# Fitting a helical minibinder to a STAS domain

The site on this target, a STAS domain-containing protein from a Planctomycetaceae bacterium, poses a mixed chemical problem. Its helices offer a hydrophobic patch interspersed with small residues, and several arginines lie around it. A binder must cover the nonpolar surface while accommodating long, positively charged side chains. All structures and outcomes here are computed, with effects on binding judged by scoring predicted complexes, and nothing is measured.

Target sequence: MAGLTSFQSSFLELSEEQGVTVALLTKPQLTEDENLEKFDEDLNTLVETLQVRRLVINLERLNYFTSSALGRLIALHRRIQRAGGRLVLCSAGDDIRQIFQTARLWDYFHMANSVSEAVSMLTQPQE

Starting binder: NKKESEEIIEILLEQFIEFLEYIDENGSEEAKERYKEYLERVAKETGDKTIAFLAKVLIDALN

In silico complex, binder last:
Amino acid sequence: MAGLTSFQSSFLELSEEQGVTVALLTKPQLTEDENLEKFDEDLNTLVETLQVRRLVINLERLNYFTSSALGRLIALHRRIQRAGGRLVLCSAGDDIRQIFQTARLWDYFHMANSVSEAVSMLTQPQE
Amino acid sequence: NKKESEEIIEILLEQFIEFLEYIDENGSEEAKERYKEYLERVAKETGDKTIAFLAKVLIDALN
Repeated sequence: MAGLTSFQSSFLELSEEQGVTVALLTKPQLTEDENLEKFDEDLNTLVETLQVRRLVINLERLNYFTSSALGRLIALHRRIQRAGGRLVLCSAGDDIRQIFQTARLWDYFHMANSVSEAVSMLTQPQE
Repeated sequence: NKKESEEIIEILLEQFIEFLEYIDENGSEEAKERYKEYLERVAKETGDKTIAFLAKVLIDALN
């Protein structure tokens, strides 16, 4: 069971598209004032407990995040890759894109412009 | 200064990320802790905001 019906998170709303788990990041900011430990626990639950292997995180509502939140995303990327899966981030607004580019991490992640494009990347043969 | 510093910063950022991947796959827990300690010193002592930011990102990624 993909666990979509049992998963509870104040950070992530899950849906499924073509066998891909799509997680909408619901917070406008991920800063130290947000419970980042809980955010990290929710991400780990997706990969470790719910065995999600094809994951999209939709960033369309996110306007800002700190280095700590970005580090959690790097950890997620590495964790899902070690498990044989793949993470795609999508719909980053201009401010979010600038944060990734300033840190030289834009090309480290798999990025898409939309959920549809991200799902396509996870359902097609990789190059 | 910033003449060569931009090129050096890019190289350092790439090296930080490459070493993170290496140590995560091949390093002991002790080696990972030593790398985090090094990154903490880098974040506190660097005059470059981009290097400091990436160092903090990588510290959190190793947790």

The 63-residue binder meets the site with its first and third helices. Helix 1 runs from the target's R104, past Y108, to R78 and R82, while helix 3 lies across L70, G71 and I74. Residues numbered up to 63 below are the binder's, and higher numbers are the target's. Each step is compared with the template, the best design so far.

## Helix 3 and the hydrophobic patch

Step 1 makes A61Q, replacing an alanine that rests against the target's G71 and I74. Predicted binding is reduced, and the substitution is dropped. The glutamine has no reliable placement to inspect. A glycine lets a neighbouring helix approach closely, so a longer, polar side chain probably lacks room here.

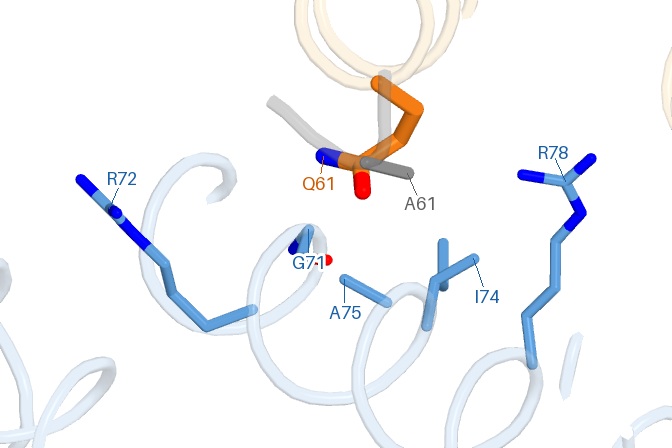
A61Q near G71, R72, I74, A75 and R78, with the old side chain gray, the new one orange and target residues blue. In every panel, a dashed line is a polar contact in that particular model; the text goes by what most predictions agree on, which may be fewer bonds.

Step 2 tries F53W at a phenylalanine nestled among the target's T66, S67, L70, I99 and A103. Predicted binding is essentially unchanged, so the template keeps F53. Tryptophan touches the same residues, and the binder's T50 now meets T102. The pocket seems to accept a larger aromatic ring without rewarding it.

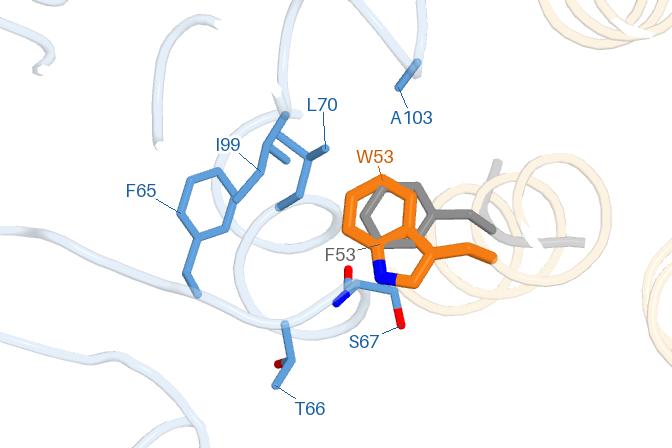
F53W among the target's F65, T66, S67, L70, I99 and A103.

## Helix 1 beside R78

Step 3 combines L20I/I23D. L20 lies against the target's R78, whereas I23 has no lasting contact. The pair is predicted to strengthen binding and becomes the template. I20 still touches R78, and D23 forms a salt bridge with it. Elsewhere, F16 meets I74, D24 packs against R82, and T50 reaches T102. An added acid beside the arginine is a plausible explanation, although this step cannot separate the substitutions.

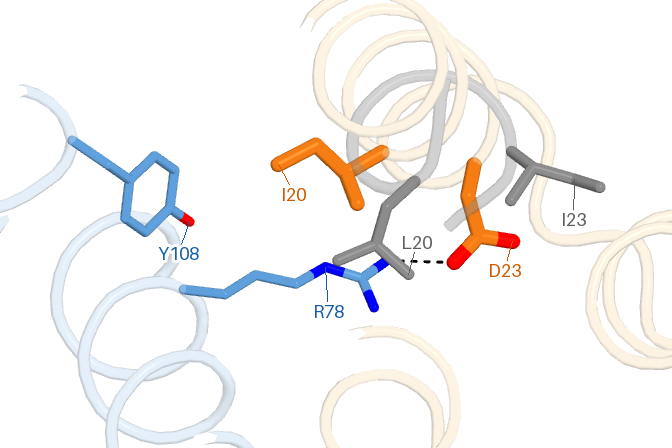
L20I/I23D beside R78 and Y108, with the old binder laid onto the new pose.

## The centre of the interface and its flanks

Step 4 introduces V57Y, where valine contacts the target's S67 and L70. The variant is predicted to bind far worse and is discarded. No dependable complex emerges. Tyrosine is probably too large for this position between the helices and holds them apart.

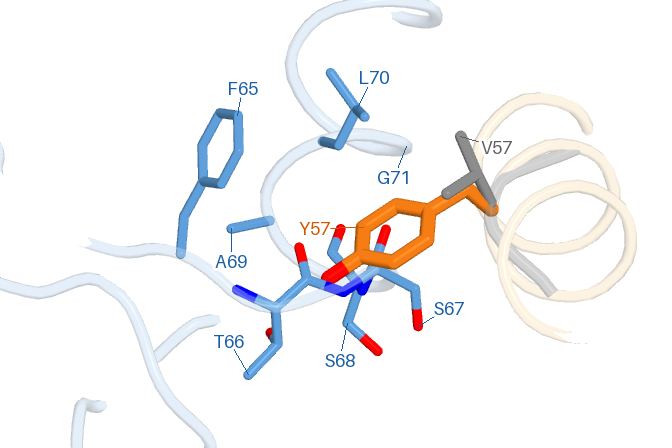
V57Y laid onto the template's pose, near target residues F65 to G71.

In step 5, L13A/F53A shortens both the leucine lying along R104 and the phenylalanine in the pocket by L70 and I99. Predicted binding falls sharply, and the template stands. The model cannot settle on an arrangement of the chains. Lost nonpolar contact is the likely cost, but its division between the positions is unknown.

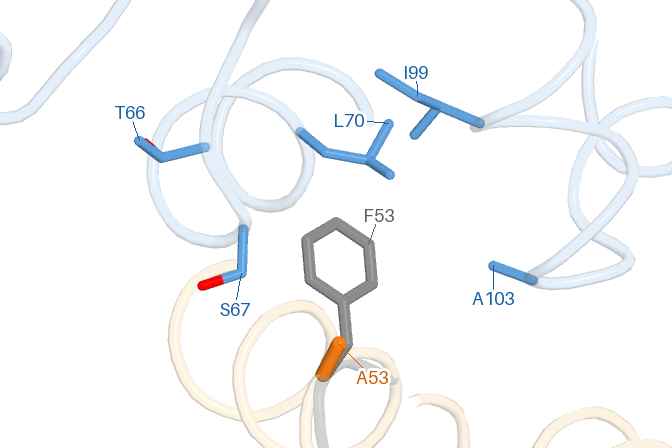
F53A laid onto the template's pose, with T66, S67, L70, I99 and A103.

Step 6 tests I20L/D23E/S28D/T50K. I20 touches R78, D23 pairs with its charge, T50 contacts T102, and S28 sits in a loop without a regular partner. This variant is inferior by the score and is set aside. L20 retains its contact and D28 finds none, while E23 only grazes R78 and K50 only grazes T102. Either weakened contact could contribute. Notice that keeping a negative charge does not guarantee keeping a salt bridge, since side-chain length also sets the geometry.

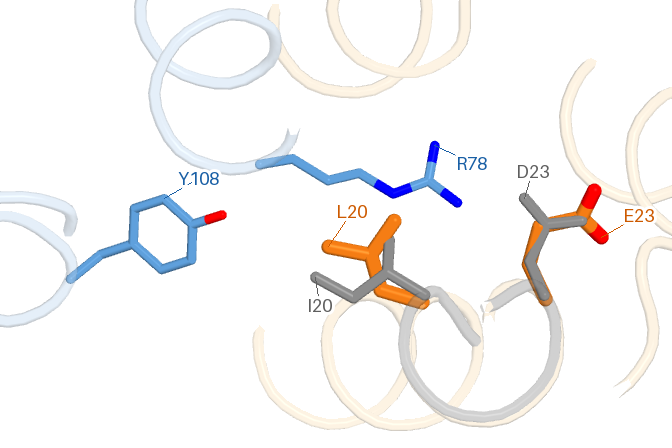
I20L/D23E with the target's R78 and Y108.

Step 7 makes F53M alone, exchanging the ring that contacts T66, S67, L70, I99 and A103 for a flexible chain. It is predicted to diminish binding greatly, so F53 stays. The complex is too uncertain to assign contacts. Since tryptophan is tolerated and methionine is not, the pocket appears to need a broad, rigid ring beyond mere hydrophobicity.

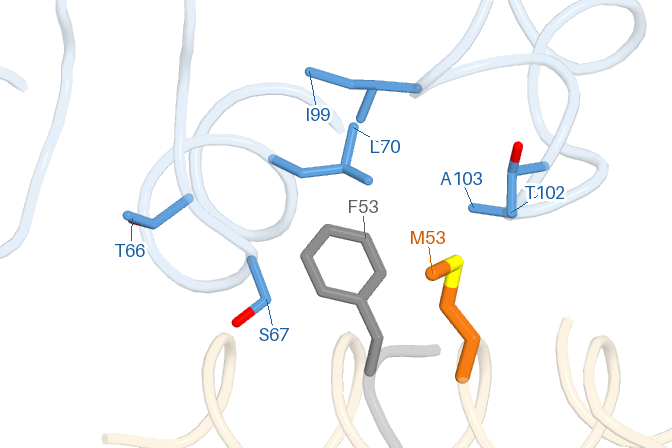
F53M near T66, S67, L70, I99, T102 and A103.

Step 8 brings together E6A/F16M/D24N/V57Y. In the template, E6 brushes R104, F16 contacts I74, D24 bridges to R78 and R82, and V57 meets S67 and L70. Predicted binding is greatly reduced, and none of these is kept. No trustworthy pose results. V57Y is already very costly by itself, so little can be learned about its companions.

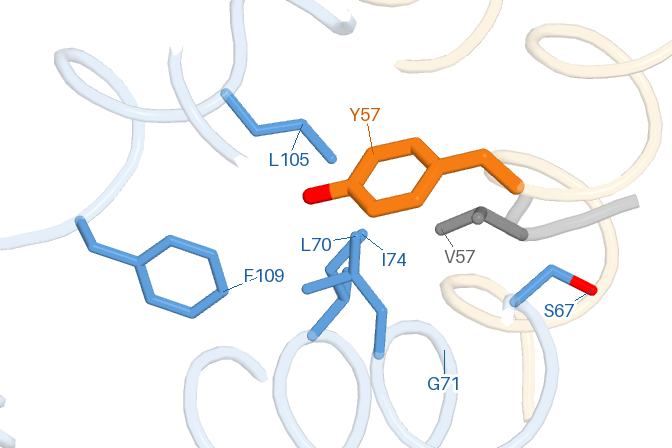
V57Y laid onto the template's pose, with S67, L70, G71, I74, L105 and F109.

Step 9 pairs I9E/D24Q, changing an isoleucine against R104 and the aspartate that engages R78 and R82. The design is far inferior by the score and is abandoned. Its docking is unresolved, leaving only chemical reasoning. Glutamine removes a charge from between two arginines, while glutamate puts a charge where a nonpolar side chain lay. Either may be harmful.

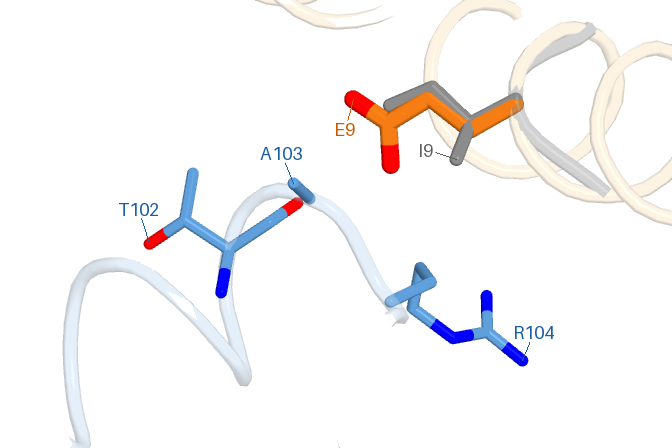
I9E laid onto the template's pose, beside T102, A103 and R104.

Step 10 applies F16Y/I17T/K56I/A61I. F16 touches I74, I17 has no persistent contact in this template, K56 skims S67, and A61 faces G71 and I74. The combination is predicted to weaken binding severely and is not retained. Again there is no credible complex. Crowding at position 61 would agree with A61Q, but the other substitutions may share the blame.

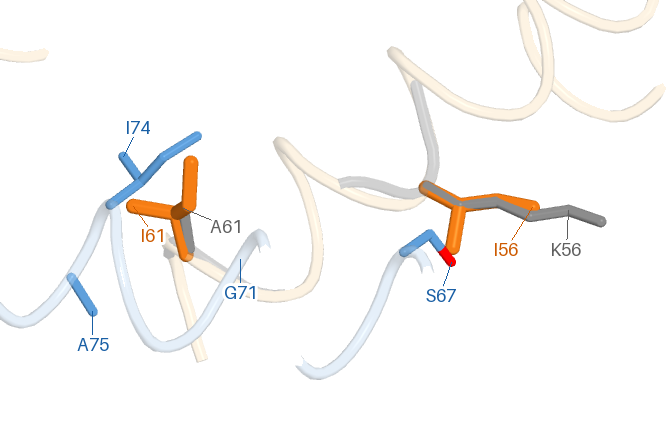
A61I and K56I laid onto the template's pose, near S67, G71, I74 and A75.

Step 11 makes V57A, trimming the valine that lies against S67 and L70. Predicted binding is greatly improved, and this becomes the template. Alanine keeps both contacts. The binder's I9 and T50 now reach A103 and D60 gains a salt bridge with R72, although L54 loses touch with L105. The smaller side chain probably lets the helix seat more snugly, which also fits the result with tyrosine. Removing atoms at one position can thus create contacts at others.

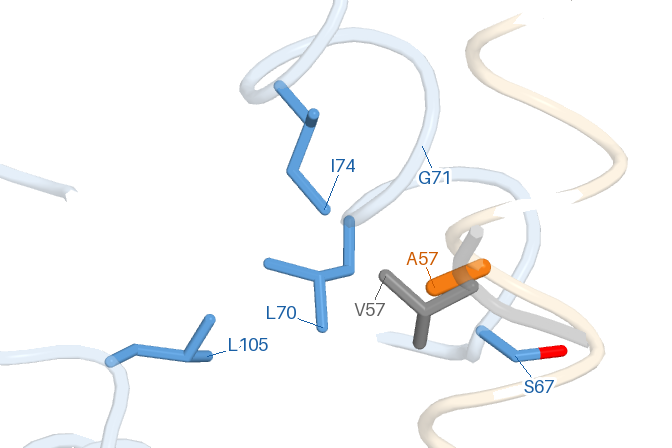
V57A facing S67, L70, G71, I74 and L105.

## The R104 loop and the R72 edge

Step 12 tests L13K/T46S. L13 lies along the target's R104, and T46 is a loop residue with no consistent target contact. Predicted binding is about the same, and neither substitution is carried forward. K13 hydrogen-bonds to the backbone of R104 and packs against R104 and L105, while S46 remains unengaged. L54 regains L105 and D60 hydrogen-bonds to S68, but T50 loses A103. Lysine can apparently sit beside this arginine because its hydrocarbon stem packs while its tip finds the backbone.

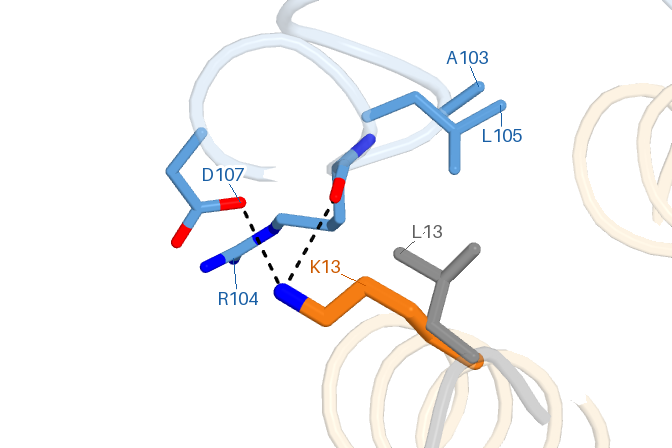
L13K near A103, R104, L105 and D107.

Step 13 combines I9L/L13K/D60T/N63Q. I9 contacts A103 and R104, and L13 contacts R104. D60 touches S68 and holds R72 through a salt bridge and a backbone hydrogen bond, while N63 just brushes R72. The variant is predicted to bind better, and all four substitutions enter the template.

L9 keeps only R104, and K13 bonds to the R104 backbone and lies against L105. T60 trades the polar links for packing on S68, G71 and R72, and Q63 has no stable partner. L54 recovers L105 as T50 loses A103. A closer fit at position 60 may help, but no substitution is isolated, and L13K gave no net gain in step 12.

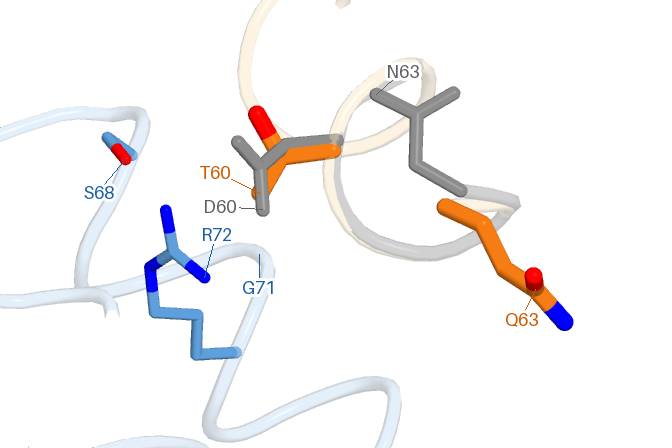
D60T/N63Q beside S68, G71 and R72.

## Along helix 1 and across to helix 3

Step 14 makes I20L alone, restoring the original residue against R78. Predicted binding is effectively unchanged, and I20 stays. Leucine also packs against R78, though the packing of K13 on L105 and of D24 on R82 is lost. The two isomers seem interchangeable here, which points toward D23 as the more useful part of step 3.

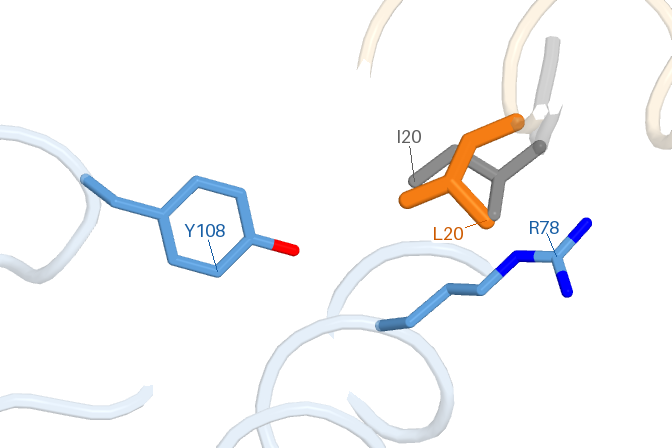
I20L beside R78 and Y108.

Step 15 introduces E6Q/K13D. E6 rests against R104, and K13 bonds to that residue's backbone while touching L105. The pair is predicted to diminish binding markedly and is dropped. Both new residues make only glancing contact with the loop, and T60 comes away from R72. An acid near an arginine may look attractive, but aspartate is short and cannot donate lysine's hydrogen bond. Its lack of reach may matter, as may the charge removed at position 6.

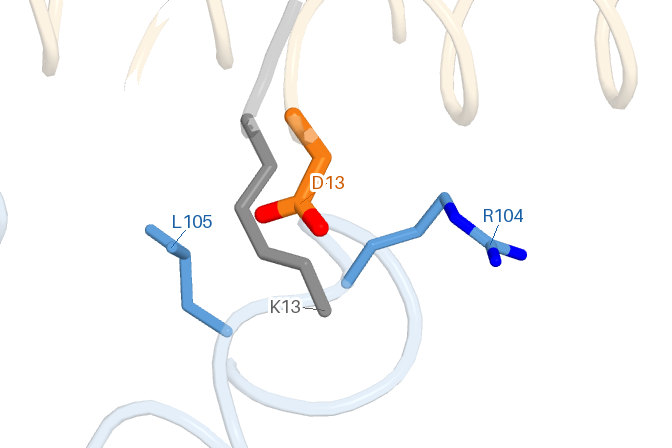
K13D beside the target's R104 and L105.

Step 16 tries N26Y at the end of helix 1, where asparagine has no sustained contact with the target. The variant is level with the template by the score and is not adopted. Tyrosine makes no contact either, so the position is probably too remote to matter.

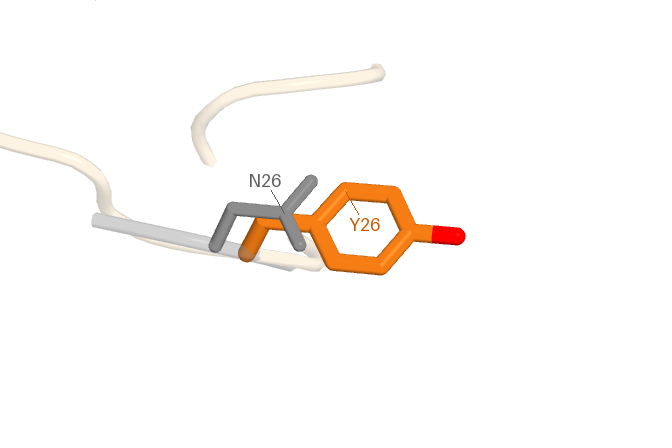
N26Y, with no target residue close enough to be drawn.

Step 17 makes E6L/L62K, replacing the glutamate against R104 and a leucine that only skims R78. It is predicted to bind much worse, leaving the template in place. L6 still packs against R104 and K62 still skims R78, so the contacts do not explain the loss. Electrostatics may, since both substitutions make the binder more positive near arginines.

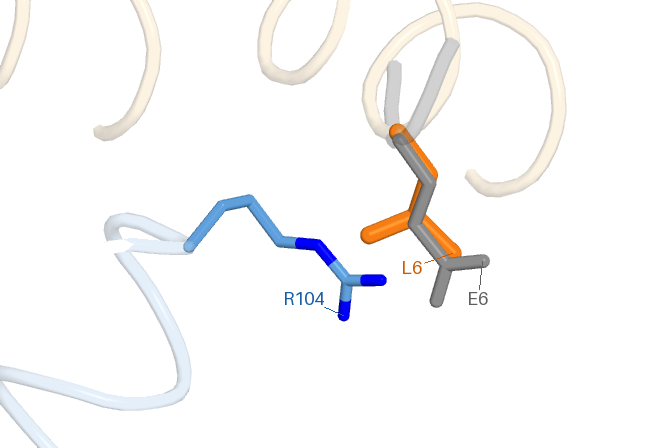
E6L beside the target's R104.

Step 18 tests E6R/A57L, changing the same glutamate by R104 and the alanine against S67 and L70. Predicted binding is strongly reduced, and both are rejected. R6 packs against R104 but brings like charges together. L57 extends to L105 and F53 touches A103, while K13 loses its hold on R104 and L105, and I17 leaves Y108. Repulsion and renewed bulk at position 57 are both plausible causes.

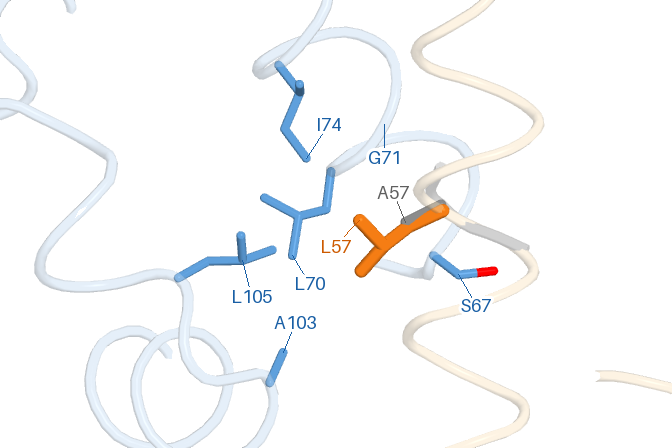
A57L among S67, L70, G71, I74, A103 and L105.

Step 19 applies E6D/F16I/T50N/K56N. The old residues lie against R104, I74 and T102 respectively, with K56 lightly touching S67. The set is predicted to weaken binding substantially and is not kept. D6 forms a salt bridge with R104, and N50 and N56 keep similar contacts, but I16 no longer reaches I74. The binder gains hydrogen bonds from I20 to R78, through backbone, and from E21 to Y108, while D24 loses its bridge to R82. The new polar bonds may not compensate for that loss and the missing aromatic contact.

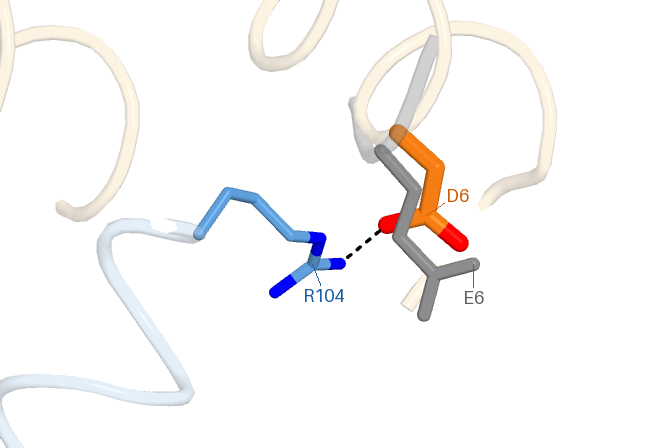
E6D beside the target's R104.

## The resulting design

The best design is the template from step 13, carrying I9L/L13K/L20I/I23D/V57A/D60T/N63Q. It is predicted to bind far better than the starting binder, and its interface is modelled with confidence.

Final binder: NKKESEEILEILKEQFIEFIEYDDENGSEEAKERYKEYLERVAKETGDKTIAFLAKALITALQ

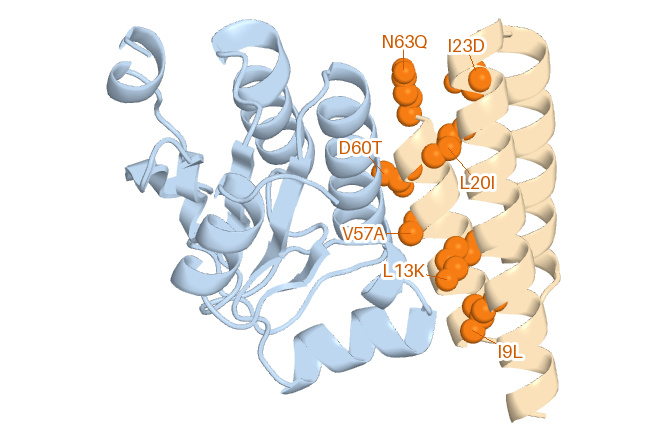
The whole final complex, with the target pale blue, the binder pale orange and side chains that differ from the start as orange spheres.

## What this target wants from a binder

The predictions favor an aromatic anchor followed by small side chains on helix 3. Position 53 takes phenylalanine or tryptophan in the pocket by the target's L70 and I99, and methionine is a poor substitute. Alanine suits position 57, against S67 and L70, and position 61, against G71 and I74. Threonine fits at position 60, though its own contribution is unresolved.

On helix 1, the predictions favor aspartates at 23 and 24 facing the R78 and R82 edge, with isoleucine or leucine at 20 and phenylalanine at 16 against I74. Around R104, the best design has glutamates at 6 and 10, a nonpolar residue at 9, and lysine at 13, where leucine also serves. Apart from position 20, these preferences rest on combined substitutions or modelled contacts and are less certain.

Above all, the predictions argue against bulk at 57 or 61 and against losing the ring at 53. More tentatively, they argue against short side chains at 13 and against removing the binder's acids beside R104, R78 and R82.